The target is a bacterial sulfurtransferase of the TusA family. Its site spans a strand, a methionine-rich loop and the helix that follows, with a second loop alongside.

Target sequence: MSKIKFVENIKPDVTTDIVYMMCPMHLLTLEETISQLEEGQILELLTDYDGALEDVPSWCERTGNEFLGLSEGEDYFRFYIRKRCPKSCPFRGQRVTRKETNN

The starting design, a helical minibinder of 66 residues: SRRALKERLLEKALREFKRFRAKYRREVEELGGRDPALRREYQQFVRKFTTNIRITKEMLRKNRNQ

All structures and outcomes here are predictions from a structural model, plausible but untested by experiment. Each mutant is made from the best design so far, the incumbent, and compared with it. Substitutions always refer to the binder.

## Mutant 1: L9R

Q: What happens when L9R puts a positive charge in the first helix?

A: The design becomes far more likely to bind, by the model, and is the new incumbent. The starting design has no reliable placement on the target. Arg9 now forms a salt bridge with target Asp17 and lies against Val19 and Tyr20, suggesting that its charged tip and long stem together anchor the helix.

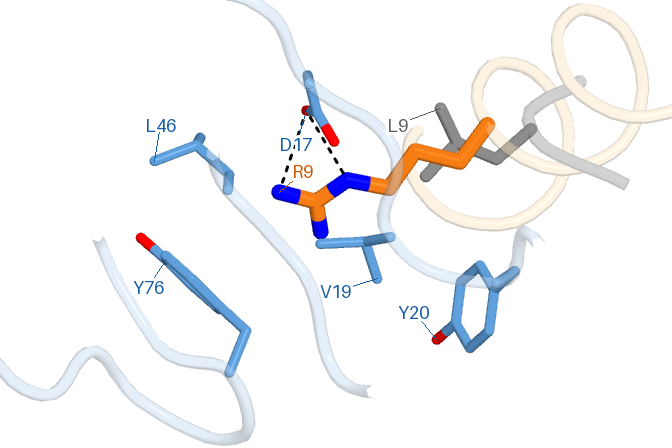
L9R near target Asp17, Val19 and Tyr20, with the old side chain gray, the new one orange and target residues blue. In every panel, a dashed line is a polar contact in that particular model; a bond that most other predictions lack is treated as absent in the text.

## Mutant 2: R9Y

Q: How does an aromatic ring fare here, in R9Y?

A: Predicted binding is far less likely, so Arg9 stays. Tyr9 touches the same three target residues and hydrogen-bonds to Asp17, but the salt bridge is gone, and binder Ala13 loses target Met21. A neutral hydrogen bond seems a poor replacement for the charge pair.

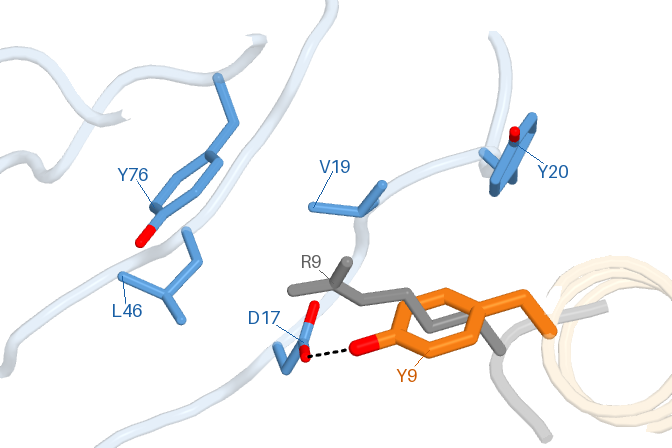
R9Y beside target Asp17, Val19 and Tyr20.

## Mutant 3: F45Y

Q: What does the added hydroxyl of F45Y do in the second helix?

A: The model finds binding about as likely as before, and the incumbent stands. Phe45 rests on target Pro24. Tyr45 keeps that contact and also reaches Leu28, with no evident benefit.

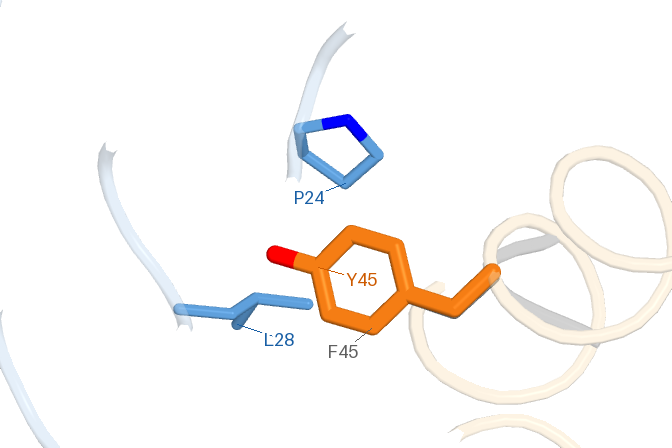
F45Y with target Pro24 and Leu28.

## Mutant 4: P36K

Q: Does P36K, also in the second helix, make a difference?

A: The predicted chance of binding hardly moves, and Pro36 is kept. Neither side chain makes a lasting contact with the target, which probably explains the indifference.

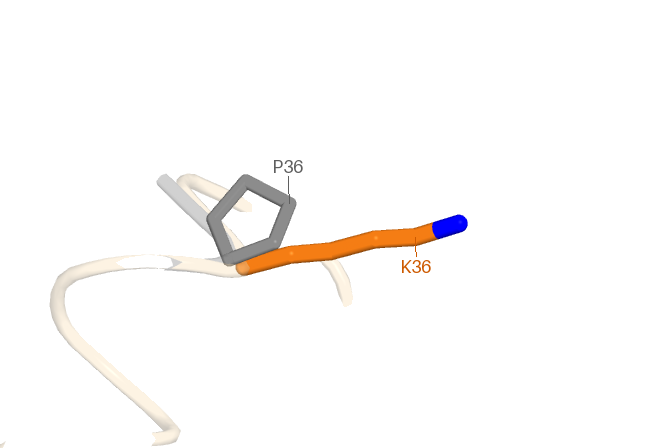
P36K, with no target residue close enough to draw.

## Mutant 5: L10I

Q: What comes of moving a side-chain branch with L10I?

A: By the model, this mutant is no more or less likely to bind, and it is set aside. Leu10 sits against target Tyr20 while Ile10 only grazes it, so this contact appears to tolerate loosening.

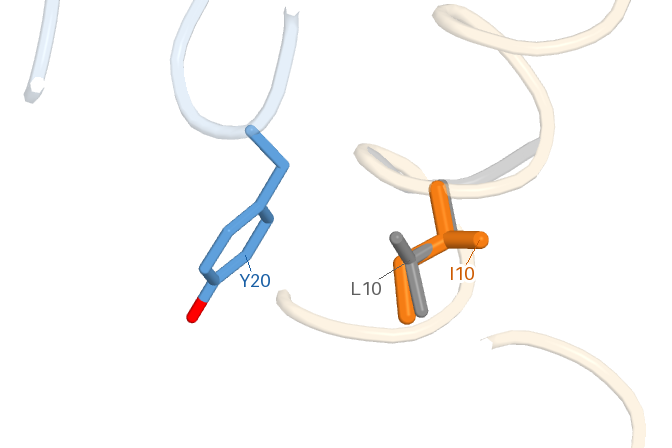
L10I next to target Tyr20.

## Mutant 6: K48I

Q: How does K48I, trading a charge for a hydrophobic side chain, turn out?

A: Modelled binding is about equally likely, so the incumbent remains. Lys48, in the second helix, leans on target Pro24, which the shorter isoleucine scarcely reaches. That contact seems to contribute little.

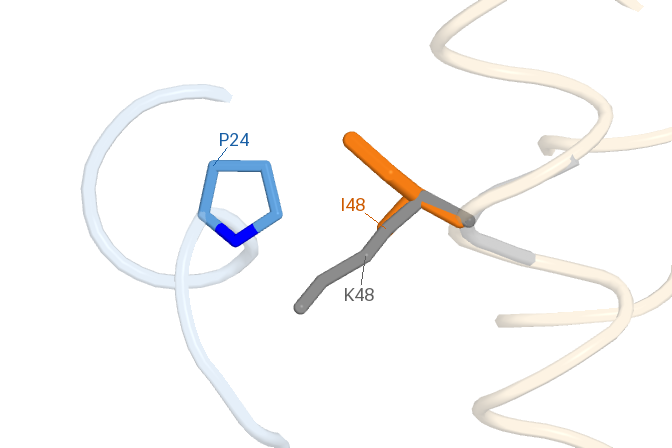
K48I near target Pro24, with the old binder laid onto the new pose.

## Mutant 7: K12L

Q: And a similar trade in the first helix, K12L?

A: This one is less likely to bind, by the model, and is dropped. Both residues touch target Met21, but only lysine hydrogen-bonds to the backbone of target Asp17. Leucine has no side-chain donor, a plausible reason for the decline.

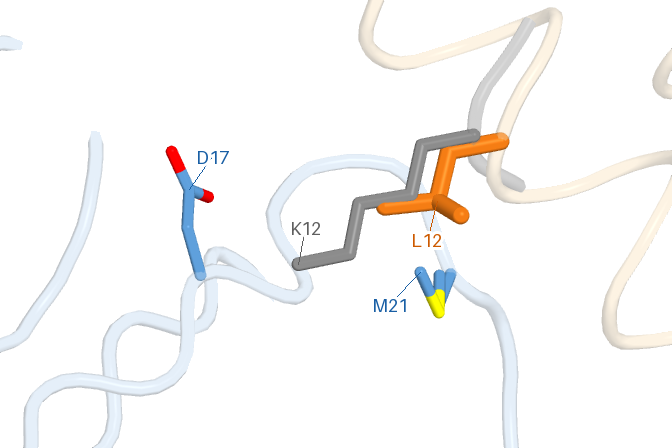
K12L with target Asp17 and Met21.

## Mutant 8: K48D+F49L

Q: What do the neighboring substitutions K48D+F49L do together?

A: They make binding more likely in the model, and both are carried forward. Asp48 only brushes target Cys23 and Pro24. Where Phe49 covers target Pro24, Met25 and Leu28, Leu49 keeps just Met25, while binder Phe20 gains a contact with target Glu32. The smaller side chains may let the helices settle differently, but neither substitution can be credited alone.

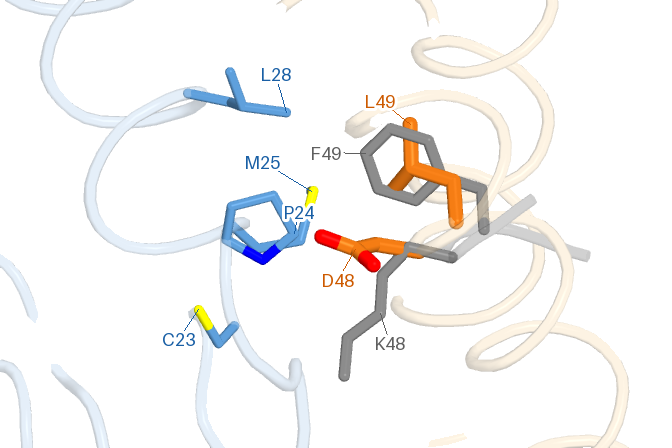
K48D+F49L beside target Cys23, Pro24, Met25 and Leu28.

## Mutant 9: L49Y

Q: What if L49Y brings a ring back to this position?

A: The model rates binding far less likely, and Leu49 stays. Tyr49 still meets target Met25, and binder Arg2 gains a salt bridge to target Glu74. However, binder Phe20, Tyr24 and Phe45 lose target Glu32, Leu28 and Pro24, respectively. The bulkier tyrosine may wedge this part of the interface apart.

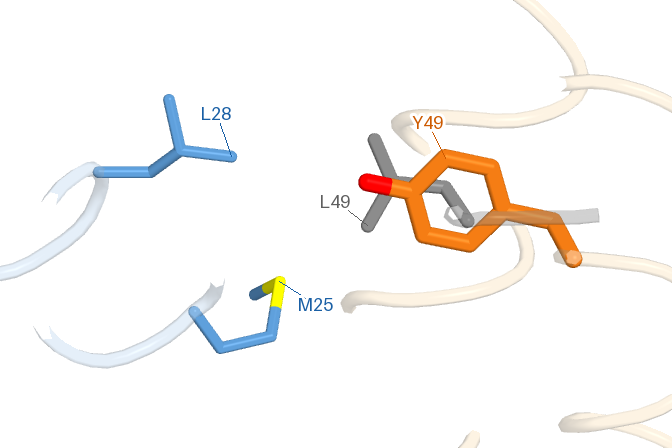
L49Y with target Met25 and Leu28.

## Mutant 10: R9W+L10F

Q: How does the first helix take two aromatics, R9W+L10F?

A: The pair is far less likely to bind, by the model, and is discarded. Trp9 touches target Asp17 without a salt bridge and gives up Val19 and Tyr20. Phe10 loses the leucine's hold on Tyr20, as does binder Lys6 its own, and binder Leu49 leaves target Met25. Losing arginine is a likely cause, though L10F may contribute.

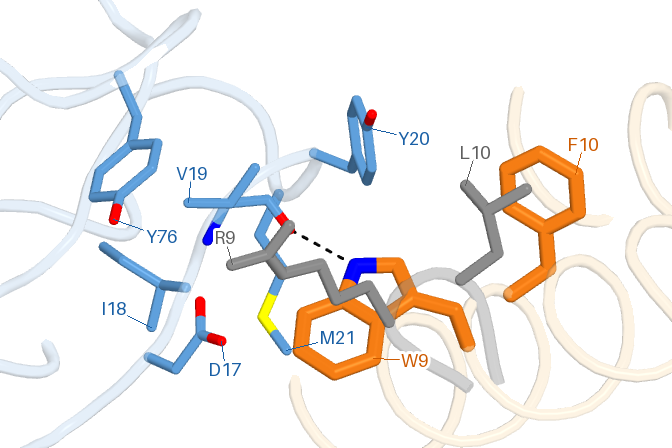
R9W+L10F among target Asp17, Val19, Tyr20 and Met21.

## Mutant 11: R9L+R19P

Q: What is the effect of R9L+R19P, both in the first helix?

A: Binding becomes far less likely in the model, and the incumbent holds. The binder can no longer be placed with confidence. Two salt bridges are removed, from Arg9 to target Asp17 and from Arg19 to target Glu32, and proline tends to disrupt helices. These effects cannot be separated here.

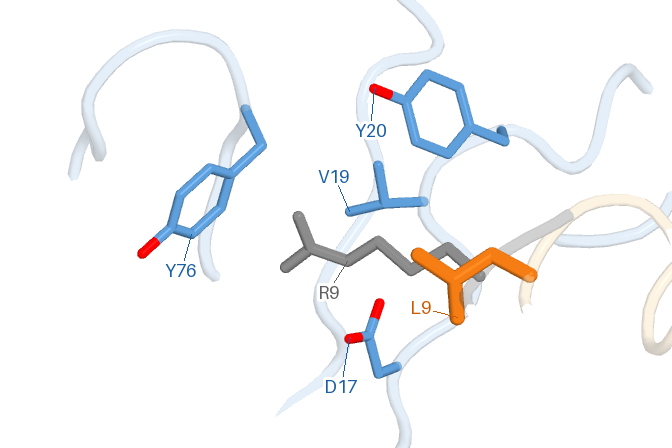
The R9L substitution near target Asp17, Val19 and Tyr20.

## Mutant 12: Y24W

Q: Does the larger ring of Y24W suit the first helix?

A: It leaves the design less likely to bind, by the model, so Tyr24 is retained. Either ring rests against target Leu28, and the contacts do not explain the difference.

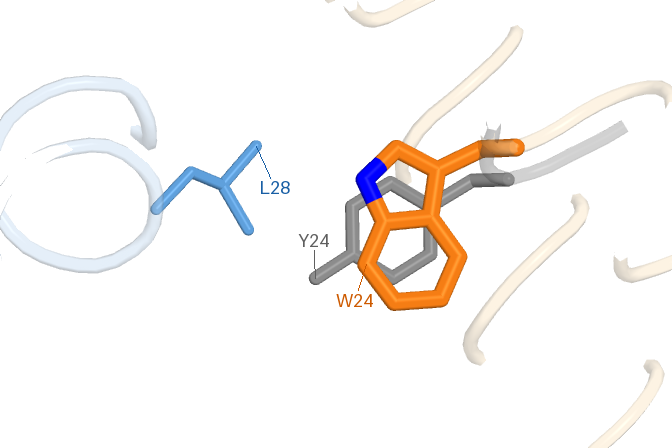
Y24W next to target Leu28.

## Mutant 13: F20W

Q: What about tryptophan one turn earlier, in F20W?

A: The predicted likelihood of binding falls, and Phe20 stays. Trp20 keeps the same target partners, Met25, Leu28 and Glu32, but binder Phe45 loses Leu28 and binder Leu49 loses Met25. The larger ring may crowd the second helix off this shared patch.

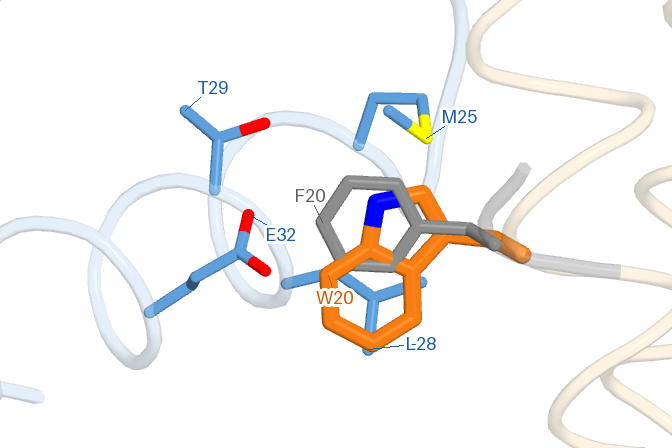
F20W with target Met25, Leu28, Thr29 and Glu32.

## Mutant 14: I55K

Q: What happens when I55K adds a charge to the second helix?

A: The model sees essentially the same chance of binding, and Ile55 is kept. Both residues lie against target Met22, so lysine's hydrocarbon stem can apparently stand in for isoleucine.

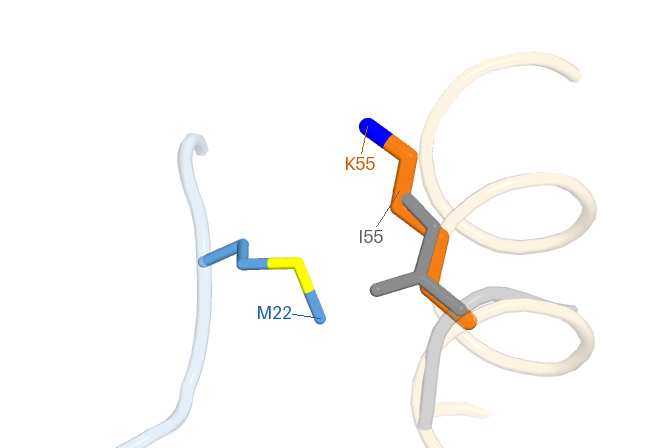
I55K beside target Met22.

## Mutant 15: R9M

Q: How does a long, flexible but neutral side chain do, in R9M?

A: This mutant is far less likely to bind, by the model, and goes no further. Met9 retains target Tyr20 but loses Asp17 and Val19. Binder Lys6 and Leu10 also lose Tyr20, and Ala13 loses target Met21. New contacts from binder Asp48 to target Pro24 and binder Leu49 to target Leu28 do not compensate. Length without charge appears insufficient.

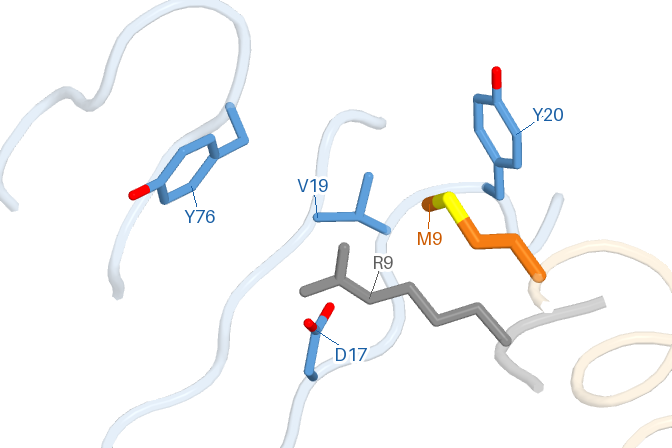
R9M near target Asp17, Val19 and Tyr20.

## Mutant 16: F17N

Q: What follows when F17N replaces a first-helix ring with a small polar group?

A: Binding is more likely, by the model, and this becomes the incumbent. Binder Phe17 touches target Met21, Met22 and Met25, whereas Asn17 touches only Met25. Elsewhere, binder Arg2 gains a salt bridge with target Glu74, and binder Leu49 reaches target Leu28. Removing bulk may let the whole binder seat better.

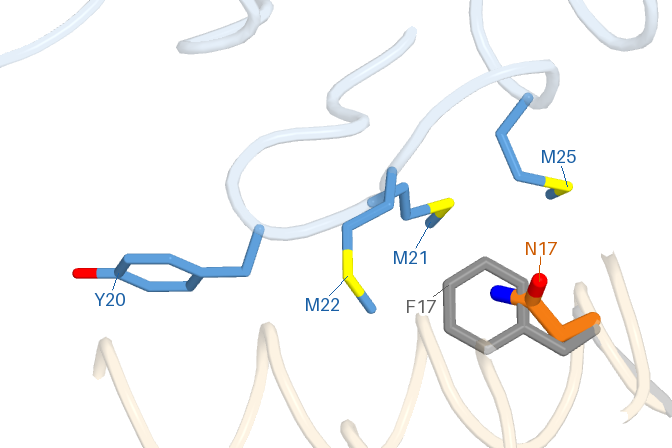
F17N with target Tyr20, Met21, Met22 and Met25.

## Mutant 17: R9E

Q: What does reversing a charge with R9E do?

A: The model makes binding far less likely, so arginine remains. Glu9 keeps only target Tyr20, probably because target Asp17 repels it. Binder Lys6 and Leu10 come away from Tyr20, and the bridge from binder Arg2 to target Glu74 breaks.

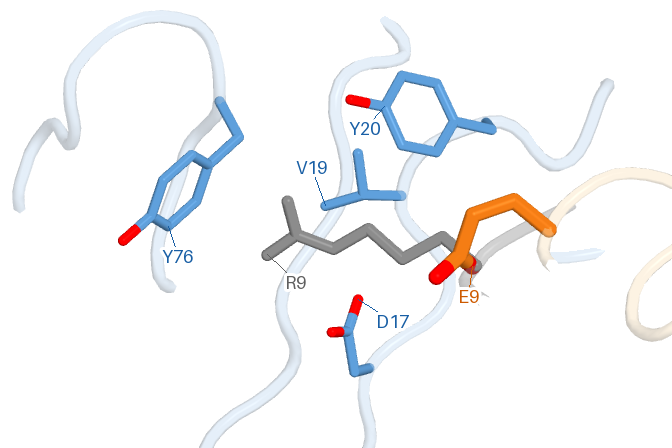
R9E beside target Asp17, Val19 and Tyr20.

## Mutant 18: R9V

Q: How does the small, branched side chain of R9V fare?

A: It is predicted to be far less likely to bind and is not adopted. The binder shifts on the target, with Val9 touching only target Tyr20. Binder Arg2, Lys6 and Leu10 lose their partners again. Valine offers neither the reach nor the charge that target Asp17 seems to call for.

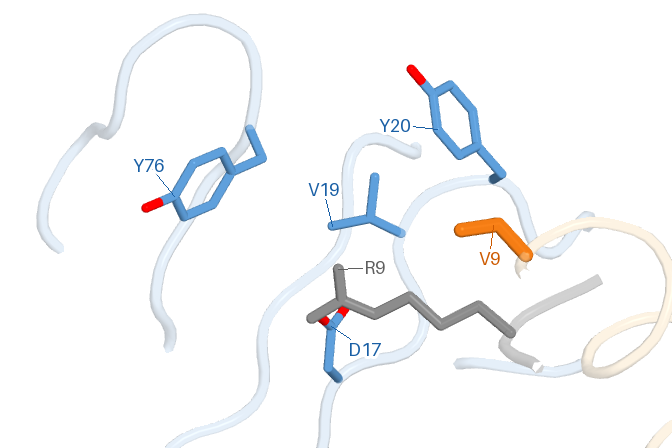
R9V near target Asp17, Val19 and Tyr20.

## What the target wants

The best design is mutant 16, which carries L9R+F17N+K48D+F49L and is far more likely to bind than the start, by the model.

Its sequence: SRRALKERRLEKALRENKRFRAKYRREVEELGGRDPALRREYQQFVRDLTTNIRITKEMLRKNRNQ

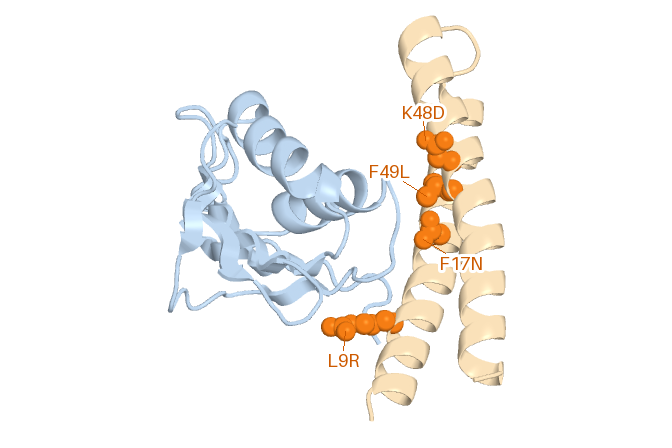
The final complex, with the target pale blue, the binder pale orange and side chains that differ from the start as orange spheres.

Above all, the predictions favor arginine at binder position 9, pairing with target Asp17 while lying along Val19 and Tyr20. Aromatic, aliphatic and acidic alternatives all fall far behind. Lysine is preferred over leucine at position 12, where it hydrogen-bonds to the Asp17 backbone. Binder Lys6, Leu10 and Met59 gather around target Tyr20, while binder Arg2 and Arg19 form salt bridges with target Glu74 and Glu32.

Across the target's hydrophobic stretch from Met21 to Leu28, the predictions favor moderate size: binder Asn17, Phe20, Tyr24 and Leu49, the last introduced together with Asp48. Binder Asn52 adds a hydrogen bond to the backbone of target Cys23, though no mutant tests it. Positions 10, 36, 45, 48 and 55 tolerate the single substitutions tried.

The changes to avoid, by the model, are removing the positive side chains at 9 and 12, placing tryptophan at 20 or 24, and placing tyrosine at 49. Even against this methionine-rich surface, a smaller side chain with fewer contacts of its own can give a better predicted fit.